# Reshaping a nanobody against gamma-parvin

We begin on the surface the nanobody covers, a patch of helices and connecting loops on the calponin-homology domain of mouse gamma-parvin. The patch offers acidic side chains, exposed leucines and isoleucines, and stretches of backbone free to form hydrogen bonds.

Here is the target: EELQKVLMEWINTTLLPEHIVVRSLEEDMFDGLILHHLFQKLASLKLEVEEISLTSASQRHKLGVILEAVNQNLQVEEKQAKWSVETIFNKDLLATLHLLVALAKRFQ

And here is the starting nanobody: QLQLVESGGGLVQAGGSLRLSCTASGSTGDMGWFRQGPGKEREFVAYIRAGNGNTYYADSVKGRFTISRDNAKNTLYLQMNSLKSEDTAVYYCAAQDLYNKDLAVWGKGTRVTVSS

Co-folded model of the target and the binder:
């Protein structure tokens, strides 16, 4: 609960210039939309993915591209990660928290 | 089967405003506006998340366009202010199907022309 509040404040502060507001970590992170903007801002890079995807299949694909880039930056093997496309897409709060904590530790 | 019907397009002078509407025949998931200008590819304009109502905008329209949704009327709106000639396009409403999330539904589009 306190961890969620701290992470949410960090994300919302980071994305303030983008006018993006996160109100629920797992509900807002699941399809890669927020993570797309967040990771690009933190890592100062651009990913070649669609900005908006309207179907589950395209959303999963986008999330996969983003997580692969994230995992490479964090130097985390897919087998070792406590998150995956499936867990993030299914709005698993624990997996979402593990991902966000890893990003916060890397870029704080 | 979900249907989307846009309205509100027309001719407007640069600097003017226009409000587009999109009425859905039933409940939808996420919704958005896209547009296709003459000789250009279709591009994202604005998007609204069904659950929490969060909104997202293309950089080219931030600060000028506002997306909103009236769930009681199954209607999506796009308020377009400070219009520029480059906003000239056919504007399409799109929605994720609530029951089949692998299906996106598109309207037929409404034409917006911004004259200088």
């Amino acid at each position: 609960e306190e961890l969620q509040k701290v992470l949410m404040e960090w994300i919302n502060t980071t994305l303030l210039p983008e006018h993006i507001v996160v109100r629920s970590l797992e509900e807002d992170m699941f399809d890669g939309l927020i993570l797309h903007h967040l990771f690009q801002k933190l890592a100062s890079l651009k990913l070649e993915v669609e900005e908006i995807s309207l179907t589950s299949a395209s959303q999963r694909h986008k999330l996969g591209v983003i997580l692969e880039a994230v995992n490479q930056n964090l130097q985390v093997e897919e087998k070792q990660a406590k998150w995956s496309v499936e867990t993030i897409f299914n709005k698993d709060l624990l997996a979402t928290l593990h991902l966000l904590v890893a990003l916060a530790k890397r870029f704080q | 089967q979900l249907q989307l019907v846009e309205s509100g397009g027309g001719l407007v002078q640069a600097g003017g405003s226009l409000r587009l509407s999109c009425t859905a025949s039933g409940s939808t998931g996420d919704m958005g506006w896209f547009r296709q200008g003459p000789g250009k590819e279709r591009e994202f304009v604005a998007y609204i998340r069904a659950g929490n109502g969060n909104t997202y905008y293309a950089d080219s329209v931030k600060g000028r366009f506002t997306i909103s949704r009236d769930n009681a009327k199954n209607t999506l709106y796009l308020q377009m202010n400070s219009l520029k000639s480059e906003d000239t396009a056919v504007y399409y409403c799109a929605a994720q199907d609530l029951y089949n999330k692998d299906l996106a539904v598109w309207g037929k589009g409404t034409r917006v022309t911004v004259s200088s």

All structures and outcomes are computed predictions, and real binding may differ. Numbering runs sequentially along each chain and follows no antibody scheme.

At the outset, binder Arg49 forms a salt bridge with target Asp31, while binder Asn52 and Asn54 hydrogen-bond around target Arg23. The binder's Phe34, Phe44, Tyr47 and Tyr56 cover largely hydrophobic ground, and its Lys62 pairs with target Glu18. Every swap is made in the binder, on the best design so far, which we call the baseline.

## 1. p.Arg49Tyr

With p.Arg49Tyr, predicted binding is weaker. The arginine supplies a positive charge opposite target Asp31, which a neutral ring cannot do. The mutant has no reliably placed complex, however, so we cannot say what the tyrosine touches.

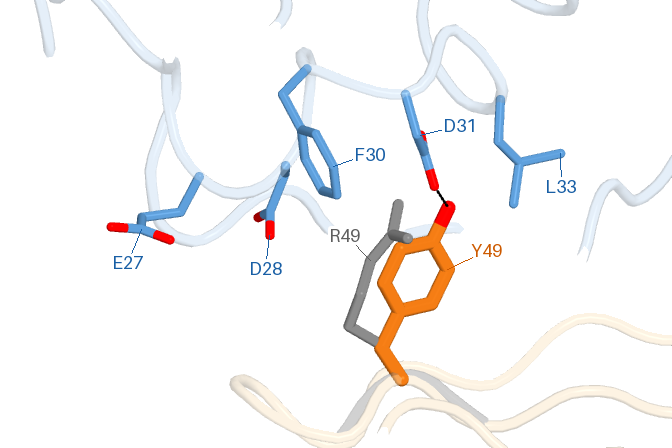
The p.Arg49Tyr swap, with the old side chain gray, the new one orange, and target residues including Asp28, Phe30 and Asp31 blue. Only one of the repeated predictions is pictured each time, with dashes for its possible hydrogen bonds; the description keeps to bonds found in a majority of the models.

## 2. p.Tyr47Asn

The p.Tyr47Asn mutant is a poorer predicted binder. In the baseline, the ring rests against target Leu33, Ile52 and Leu54. A short, polar asparagine probably covers these greasy side chains badly, although its own position is uncertain.

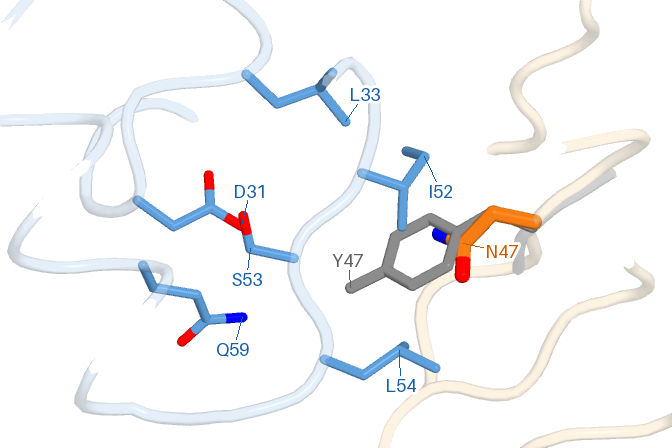
The p.Tyr47Asn swap beside target Leu33, Ile52 and Leu54.

## 3. p.Arg49Tyr/p.Asn52Arg

For p.Arg49Tyr/p.Asn52Arg, predicted binding is much weaker, and no dependable pose emerges. Besides removing the bridge to target Asp31, we replace an asparagine that hydrogen-bonds to target Arg23 and Asp28. The drop exceeds that of p.Arg49Tyr alone, so binder Arg52 seems to add harm here, perhaps through its bulk or its charge near target Arg23.

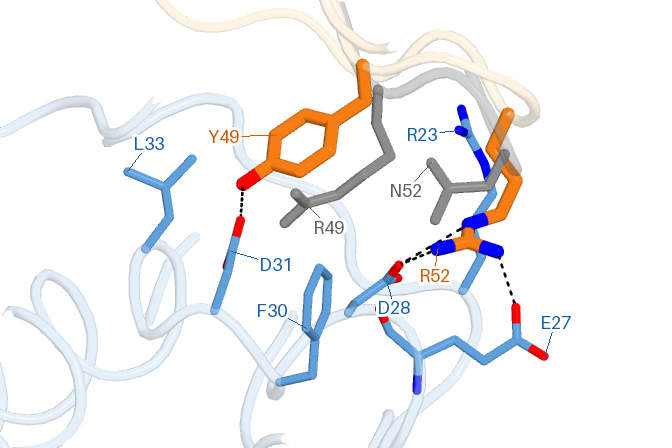
The p.Arg49Tyr/p.Asn52Arg pair with target Arg23, Asp28 and Asp31.

## 4. p.Tyr47Lys/p.Asn54Gly

Combining p.Tyr47Lys/p.Asn54Gly gives a far poorer predicted binder. Lysine puts a charge where the ring meets target Leu33, Ile52 and Leu54, and glycine replaces a residue that hydrogen-bonds to target Arg23 and the backbone of Val21. Either could hurt, and the new contacts are too uncertain to read.

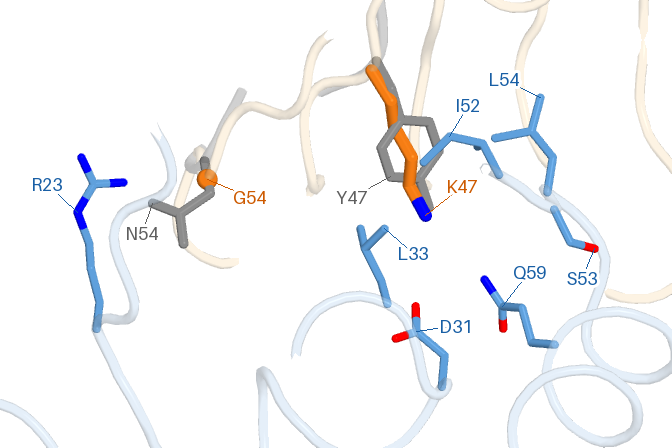
The p.Tyr47Lys/p.Asn54Gly pair with target Arg23, Leu33, Ile52 and Leu54.

## 5. p.Tyr47Leu/p.Ala94Met

With p.Tyr47Leu/p.Ala94Met, predicted binding is much weaker. Leucine is hydrophobic but lacks the broad ring that covers target Leu33, Ile52 and Leu54. Binder Ala94 only grazes target Leu54, and methionine might crowd that spot. We have no trustworthy pose, and cannot divide the blame.

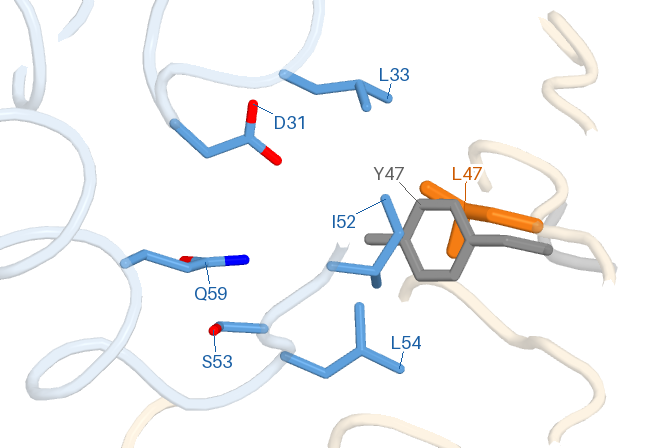
The p.Tyr47Leu swap among target Leu33, Ile52 and Leu54.

## 6. p.Asn100Asp/p.Leu103Lys

The p.Asn100Asp/p.Leu103Lys pair leaves predicted binding about the same. Before and after, binder position 100 has no lasting contact and position 103 merely brushes target Thr55. The new charges probably lie too far out to matter, and we do not keep them.

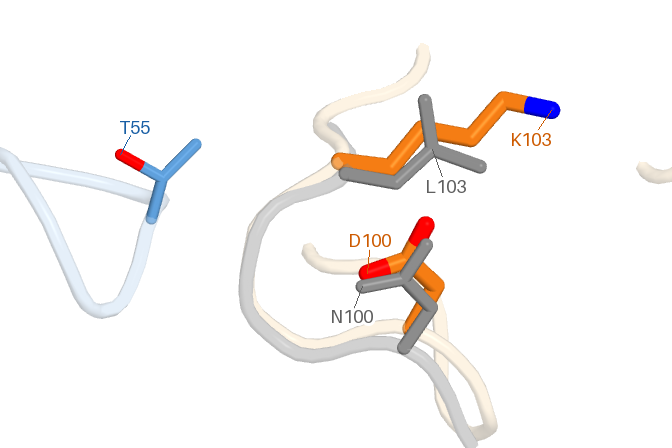
The p.Asn100Asp/p.Leu103Lys pair with target Thr55.

## 7. p.Arg49Asn

After p.Arg49Asn, predicted binding is essentially unchanged, so the baseline stands. The salt bridge to target Asp31 fades to a glancing touch. Nearby, binder Asn52 gains packing on target Asp28, binder Asn54 trades a hydrogen bond to target Arg23 for contact with Ile20, and binder Tyr56 exchanges target Ile34 for His37. These adjustments may compensate, and the bridge itself appears dispensable.

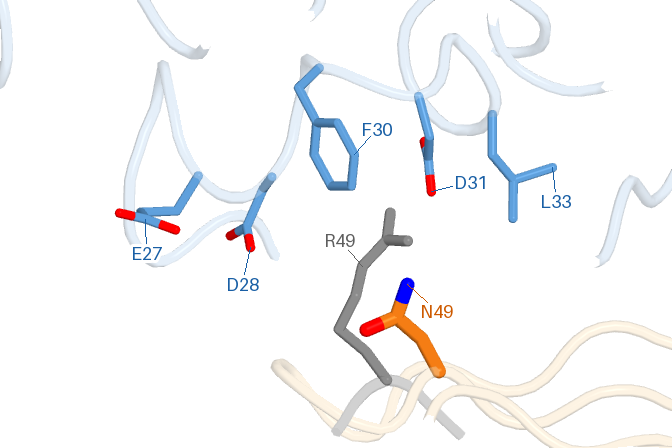
The p.Arg49Asn swap near target Asp28, Phe30 and Asp31.

## 8. p.Lys101Pro

The p.Lys101Pro mutant is a comparable predicted binder, and is not carried forward. Lysine and proline both make a backbone-to-backbone hydrogen bond with target Ser56, which may explain why such different residues are tolerated.

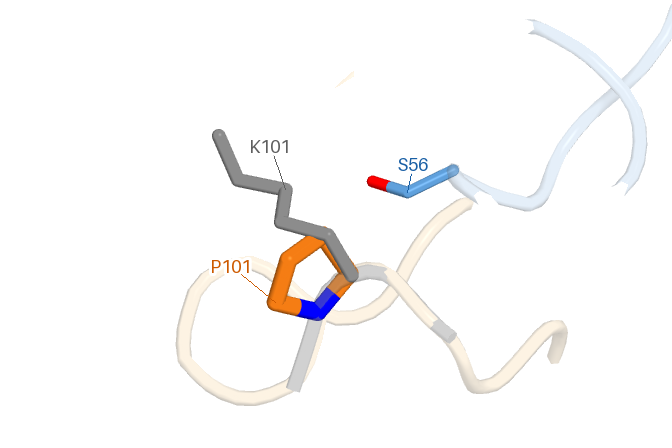
The p.Lys101Pro swap beside target Ser56.

## 9. p.Arg49Ser

Introducing p.Arg49Ser yields a far poorer predicted binder, with no convincing placement on the target. Serine cannot form the salt bridge to target Asp31, but neither can the tolerated asparagine. The contacts leave this difference unexplained.

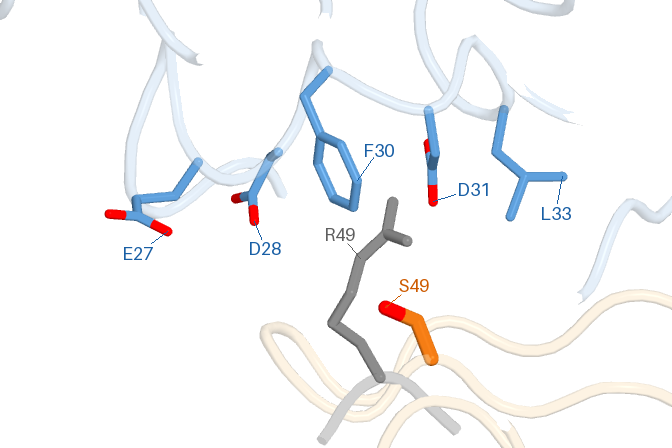
The p.Arg49Ser swap near target Asp28, Phe30 and Asp31.

## 10. p.Asn54Thr/p.Leu98Ser

With p.Asn54Thr/p.Leu98Ser, predicted binding is stronger, and both swaps enter the baseline. Binder position 54 gives up its hydrogen bonds to target Val21 and Arg23 and bonds to target Asp28 instead. Binder Arg49 also engages that aspartate, through a salt bridge and a bond to its backbone. Binder Tyr56 gains a hydrogen bond to target His37, while some packing on target Ile34 and Leu54 disappears.

Binder position 98 makes no consistent contact as leucine or serine. The network around target Asp28 is a plausible explanation, but the swaps arrive together and neither earns sole credit.

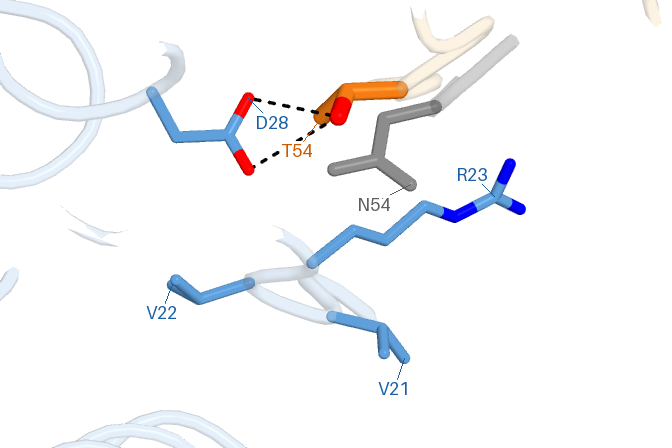
The p.Asn54Thr swap with target Val21, Arg23 and Asp28.

## 11. p.Arg49Tyr

On this baseline, p.Arg49Tyr makes a poorer predicted binder. The tyrosine lies against target Phe30 and Asp31 and hydrogen-bonds to the latter, and binder Tyr47 gains a bond to target Gln59. Those gains apparently fail to repay the lost salt bridges to target Asp28 and Asp31, along with contacts lost at target Glu18, Glu51 and Leu54.

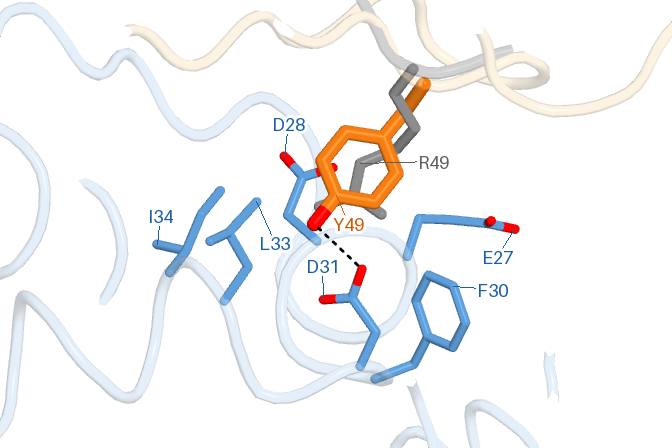
The p.Arg49Tyr swap with target Asp28, Phe30, Asp31 and Ile34.

## 12. p.Lys101Ile

For p.Lys101Ile, predicted binding is weaker. The backbone hydrogen bond to target Ser56 survives, and isoleucine even adds packing against that serine. These contacts do not account for the decline, and they remind us that touching more of the target need not help.

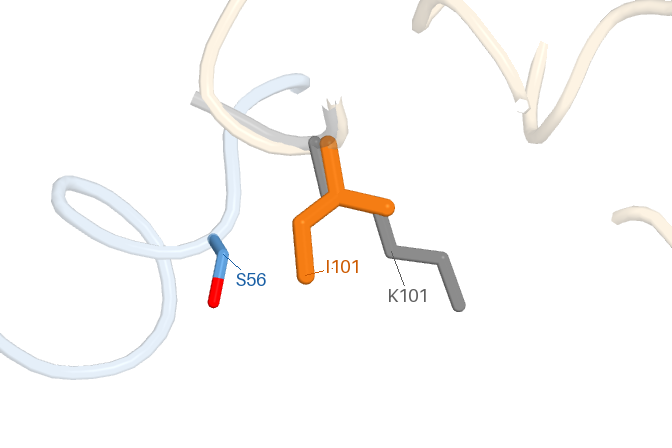
The p.Lys101Ile swap beside target Ser56.

## 13. p.Gly53Arg/p.Leu103Phe

The p.Gly53Arg/p.Leu103Phe mutant is a much poorer predicted binder. Binder Gly53 sits just within reach of target Arg23, whereas the new arginine finds no stable partner. Binder Phe103 replaces a faint touch on target Thr55 with packing and a backbone hydrogen bond at target Leu54.

The whole nanobody shifts, so that its Tyr47 loses target Leu54 and its Lys101 approaches the similarly charged target Lys91. That rearrangement may be the cost, though either swap could drive it.

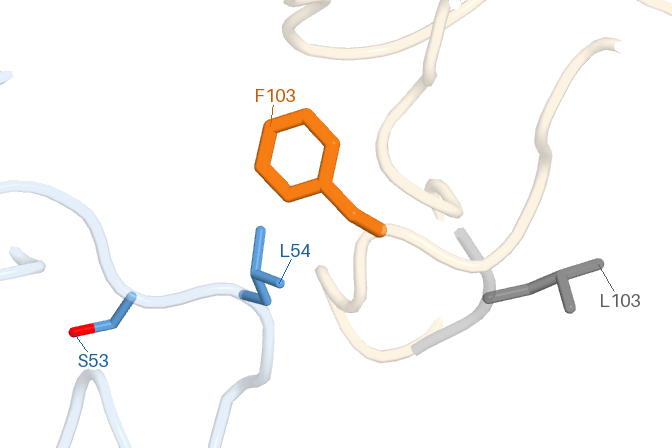
The p.Leu103Phe swap by target Ser53 and Leu54, with the old binder laid onto the new pose.

## 14. p.Asn52Glu

With p.Asn52Glu, predicted binding weakens. The asparagine's hydrogen bonds to target Arg23 and Asp28 vanish, leaving glutamate in marginal contact with that arginine. A carboxylate cannot donate a hydrogen bond to aspartate and is probably repelled by it. Farther away, binder Lys62 loses its bond to the backbone of target Glu18.

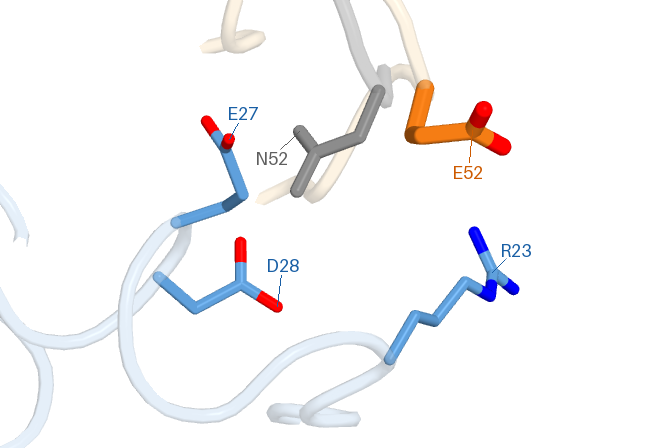
The p.Asn52Glu swap near target Arg23, Glu27 and Asp28.

## 15. p.Thr54Arg/p.Lys101Arg

Together, p.Thr54Arg/p.Lys101Arg give a poorer predicted binder. Binder Arg54 forms a salt bridge with target Asp28, but also presses against the positive target Arg23. Hydrogen bonds from binder Asn52 to target Asp28 and from binder Tyr56 to target His37 are lost. Binder Arg101 keeps the backbone bond to target Ser56, so suspicion falls on position 54, although this pair cannot settle it.

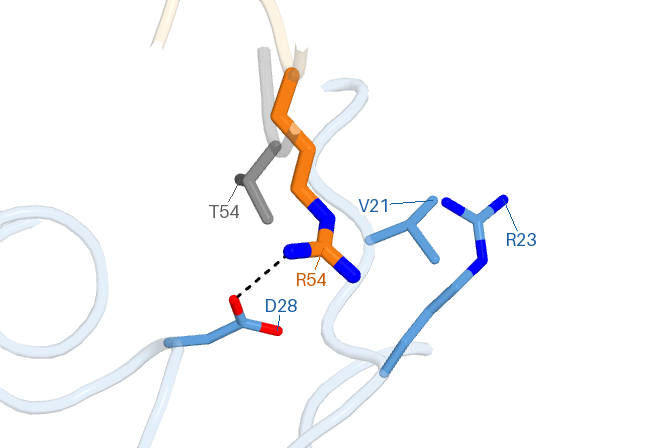
The p.Thr54Arg swap with target Val21, Arg23 and Asp28.

## 16. p.Asn52Ser

The p.Asn52Ser mutant is a better predicted binder and becomes the baseline. Serine retains the hydrogen bond to target Asp28 while dropping the backbone-mediated bond to target Arg23. No added contact explains the gain. Perhaps a compact hydroxyl serves the aspartate with less crowding than an amide.

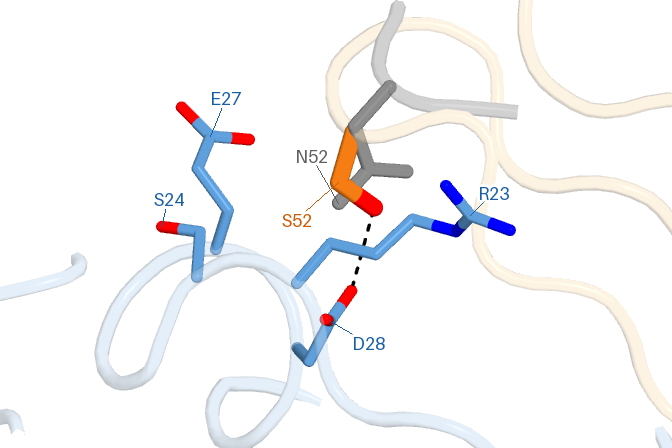
The p.Asn52Ser swap near target Arg23, Ser24 and Asp28.

## 17. p.Thr54Arg

With p.Thr54Arg alone, predicted binding is weaker. Threonine both hydrogen-bonds to target Asp28 and nestles against it, while arginine only skims target Val21 and Asp28. Binder Arg49 loses its salt bridge to that aspartate, and binder Ser52 its hydrogen bond. The long side chain seems to unsettle the whole network, despite extra packing on target Ile34 and Ile52.

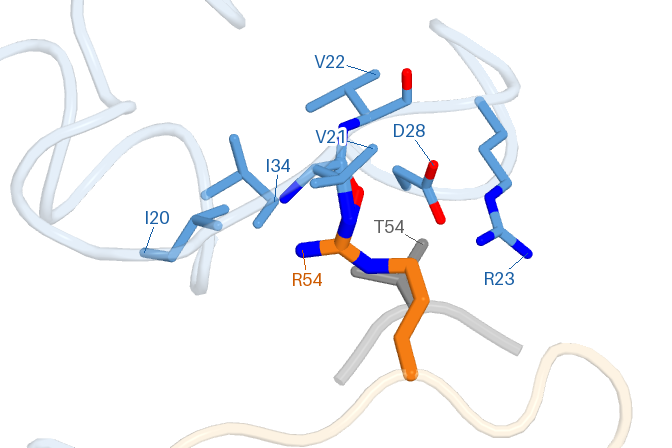
The p.Thr54Arg swap among target Ile20, Val21, Arg23 and Asp28.

## 18. p.Leu103Val

After p.Leu103Val, predicted binding stays roughly level, and the baseline keeps its leucine. Either side chain scarcely reaches target Thr55, so trimming it probably removes little from the interface.

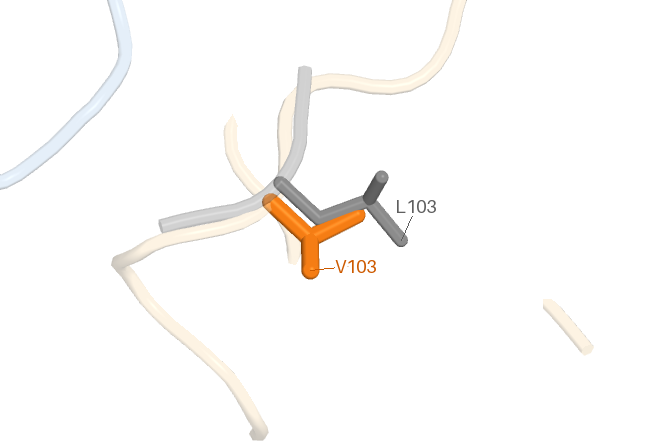
The p.Leu103Val swap, with no target residue near enough to draw.

## 19. p.Arg49Tyr

Made alongside binder Ser52 and Thr54, p.Arg49Tyr gives stronger predicted binding and joins the baseline. The salt bridges to target Asp28 and Asp31 give way to a ring that lies on target Phe30, Asp31 and Ile34 and hydrogen-bonds to Asp31. New hydrogen bonds link binder Tyr47 to target Gln59, binder Thr54 to the backbone of target Arg23, and binder Gln96 to target Ser56. Some contacts with target Glu51 and Leu54 are lost.

This sequence differs from mutant 11 only in having serine at position 52, so that neighbour changes the verdict on tyrosine. One reading is that the smaller residue lets the ring settle against target Ile34.

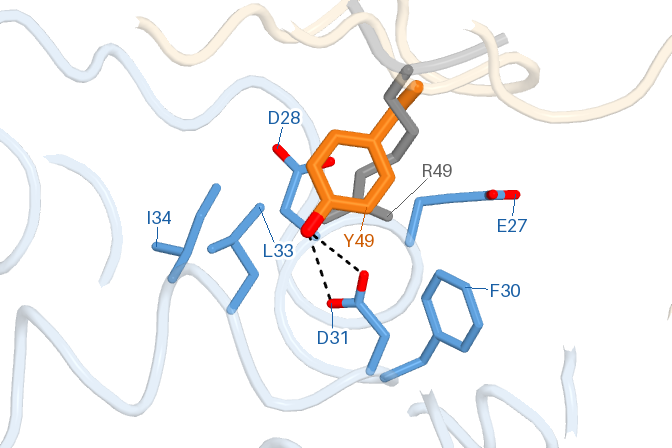
The p.Arg49Tyr swap with target Asp28, Phe30, Asp31 and Ile34.

## What the target asks of a binder

The best design is mutant 19, carrying p.Arg49Tyr/p.Asn52Ser/p.Asn54Thr/p.Leu98Ser. It is a far better predicted binder than the starting nanobody, and its interface is modelled with confidence.

Here is its sequence: QLQLVESGGGLVQAGGSLRLSCTASGSTGDMGWFRQGPGKEREFVAYIYAGSGTTYYADSVKGRFTISRDNAKNTLYLQMNSLKSEDTAVYYCAAQDSYNKDLAVWGKGTRVTVSS

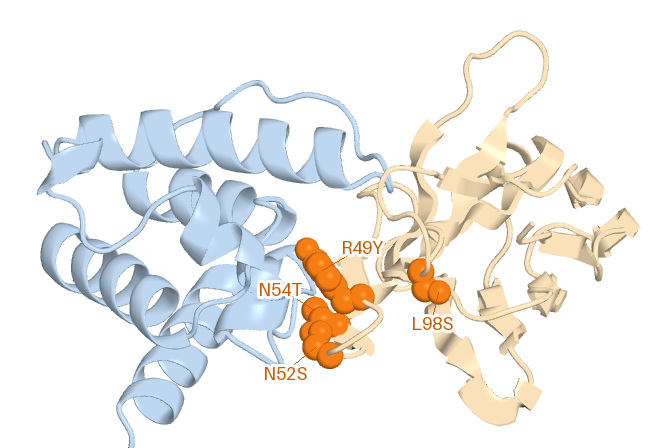
The whole final complex, with the target pale blue, the binder pale orange, and side chains that differ from the start as orange spheres.

The predictions favor aromatic cover for the target's hydrophobic ground. Binder Tyr47 spans target Leu33, Ile52 and Leu54, binder Tyr56 reaches target Ile20 and His37, and binder Phe44 meets target Ile52. Every mutant that replaces binder Tyr47 is a poorer predicted binder, although only asparagine is tested alone.

Around target Asp28, they favor small hydrogen-bond donors, namely serine at binder position 52 and threonine at 54. Glutamate at 52 and arginine at either position are best avoided, even where a salt bridge forms. With the small residues installed, tyrosine is preferred at binder position 49, facing target Phe30, Asp31 and Ile34. Before that, arginine does better than tyrosine, and in the starting design asparagine is tolerated while serine is strongly disfavored.

Toward the edges, binder Lys62 pairs with target Glu18, and binder Gln96, Lys101 and Asp102 hold the target backbone at Leu54, Ser56 and Ala57. Of these binder positions only 101 is varied, and it accepts proline in one setting but fares worse with isoleucine in another. Binder position 103 tolerates valine or lysine, whereas phenylalanine there combined with arginine at 53 shifts the pose at a large predicted cost. Above all, the predictions favor choosing binder positions 49, 52 and 54 together, because the best side chain at one can depend on its neighbours.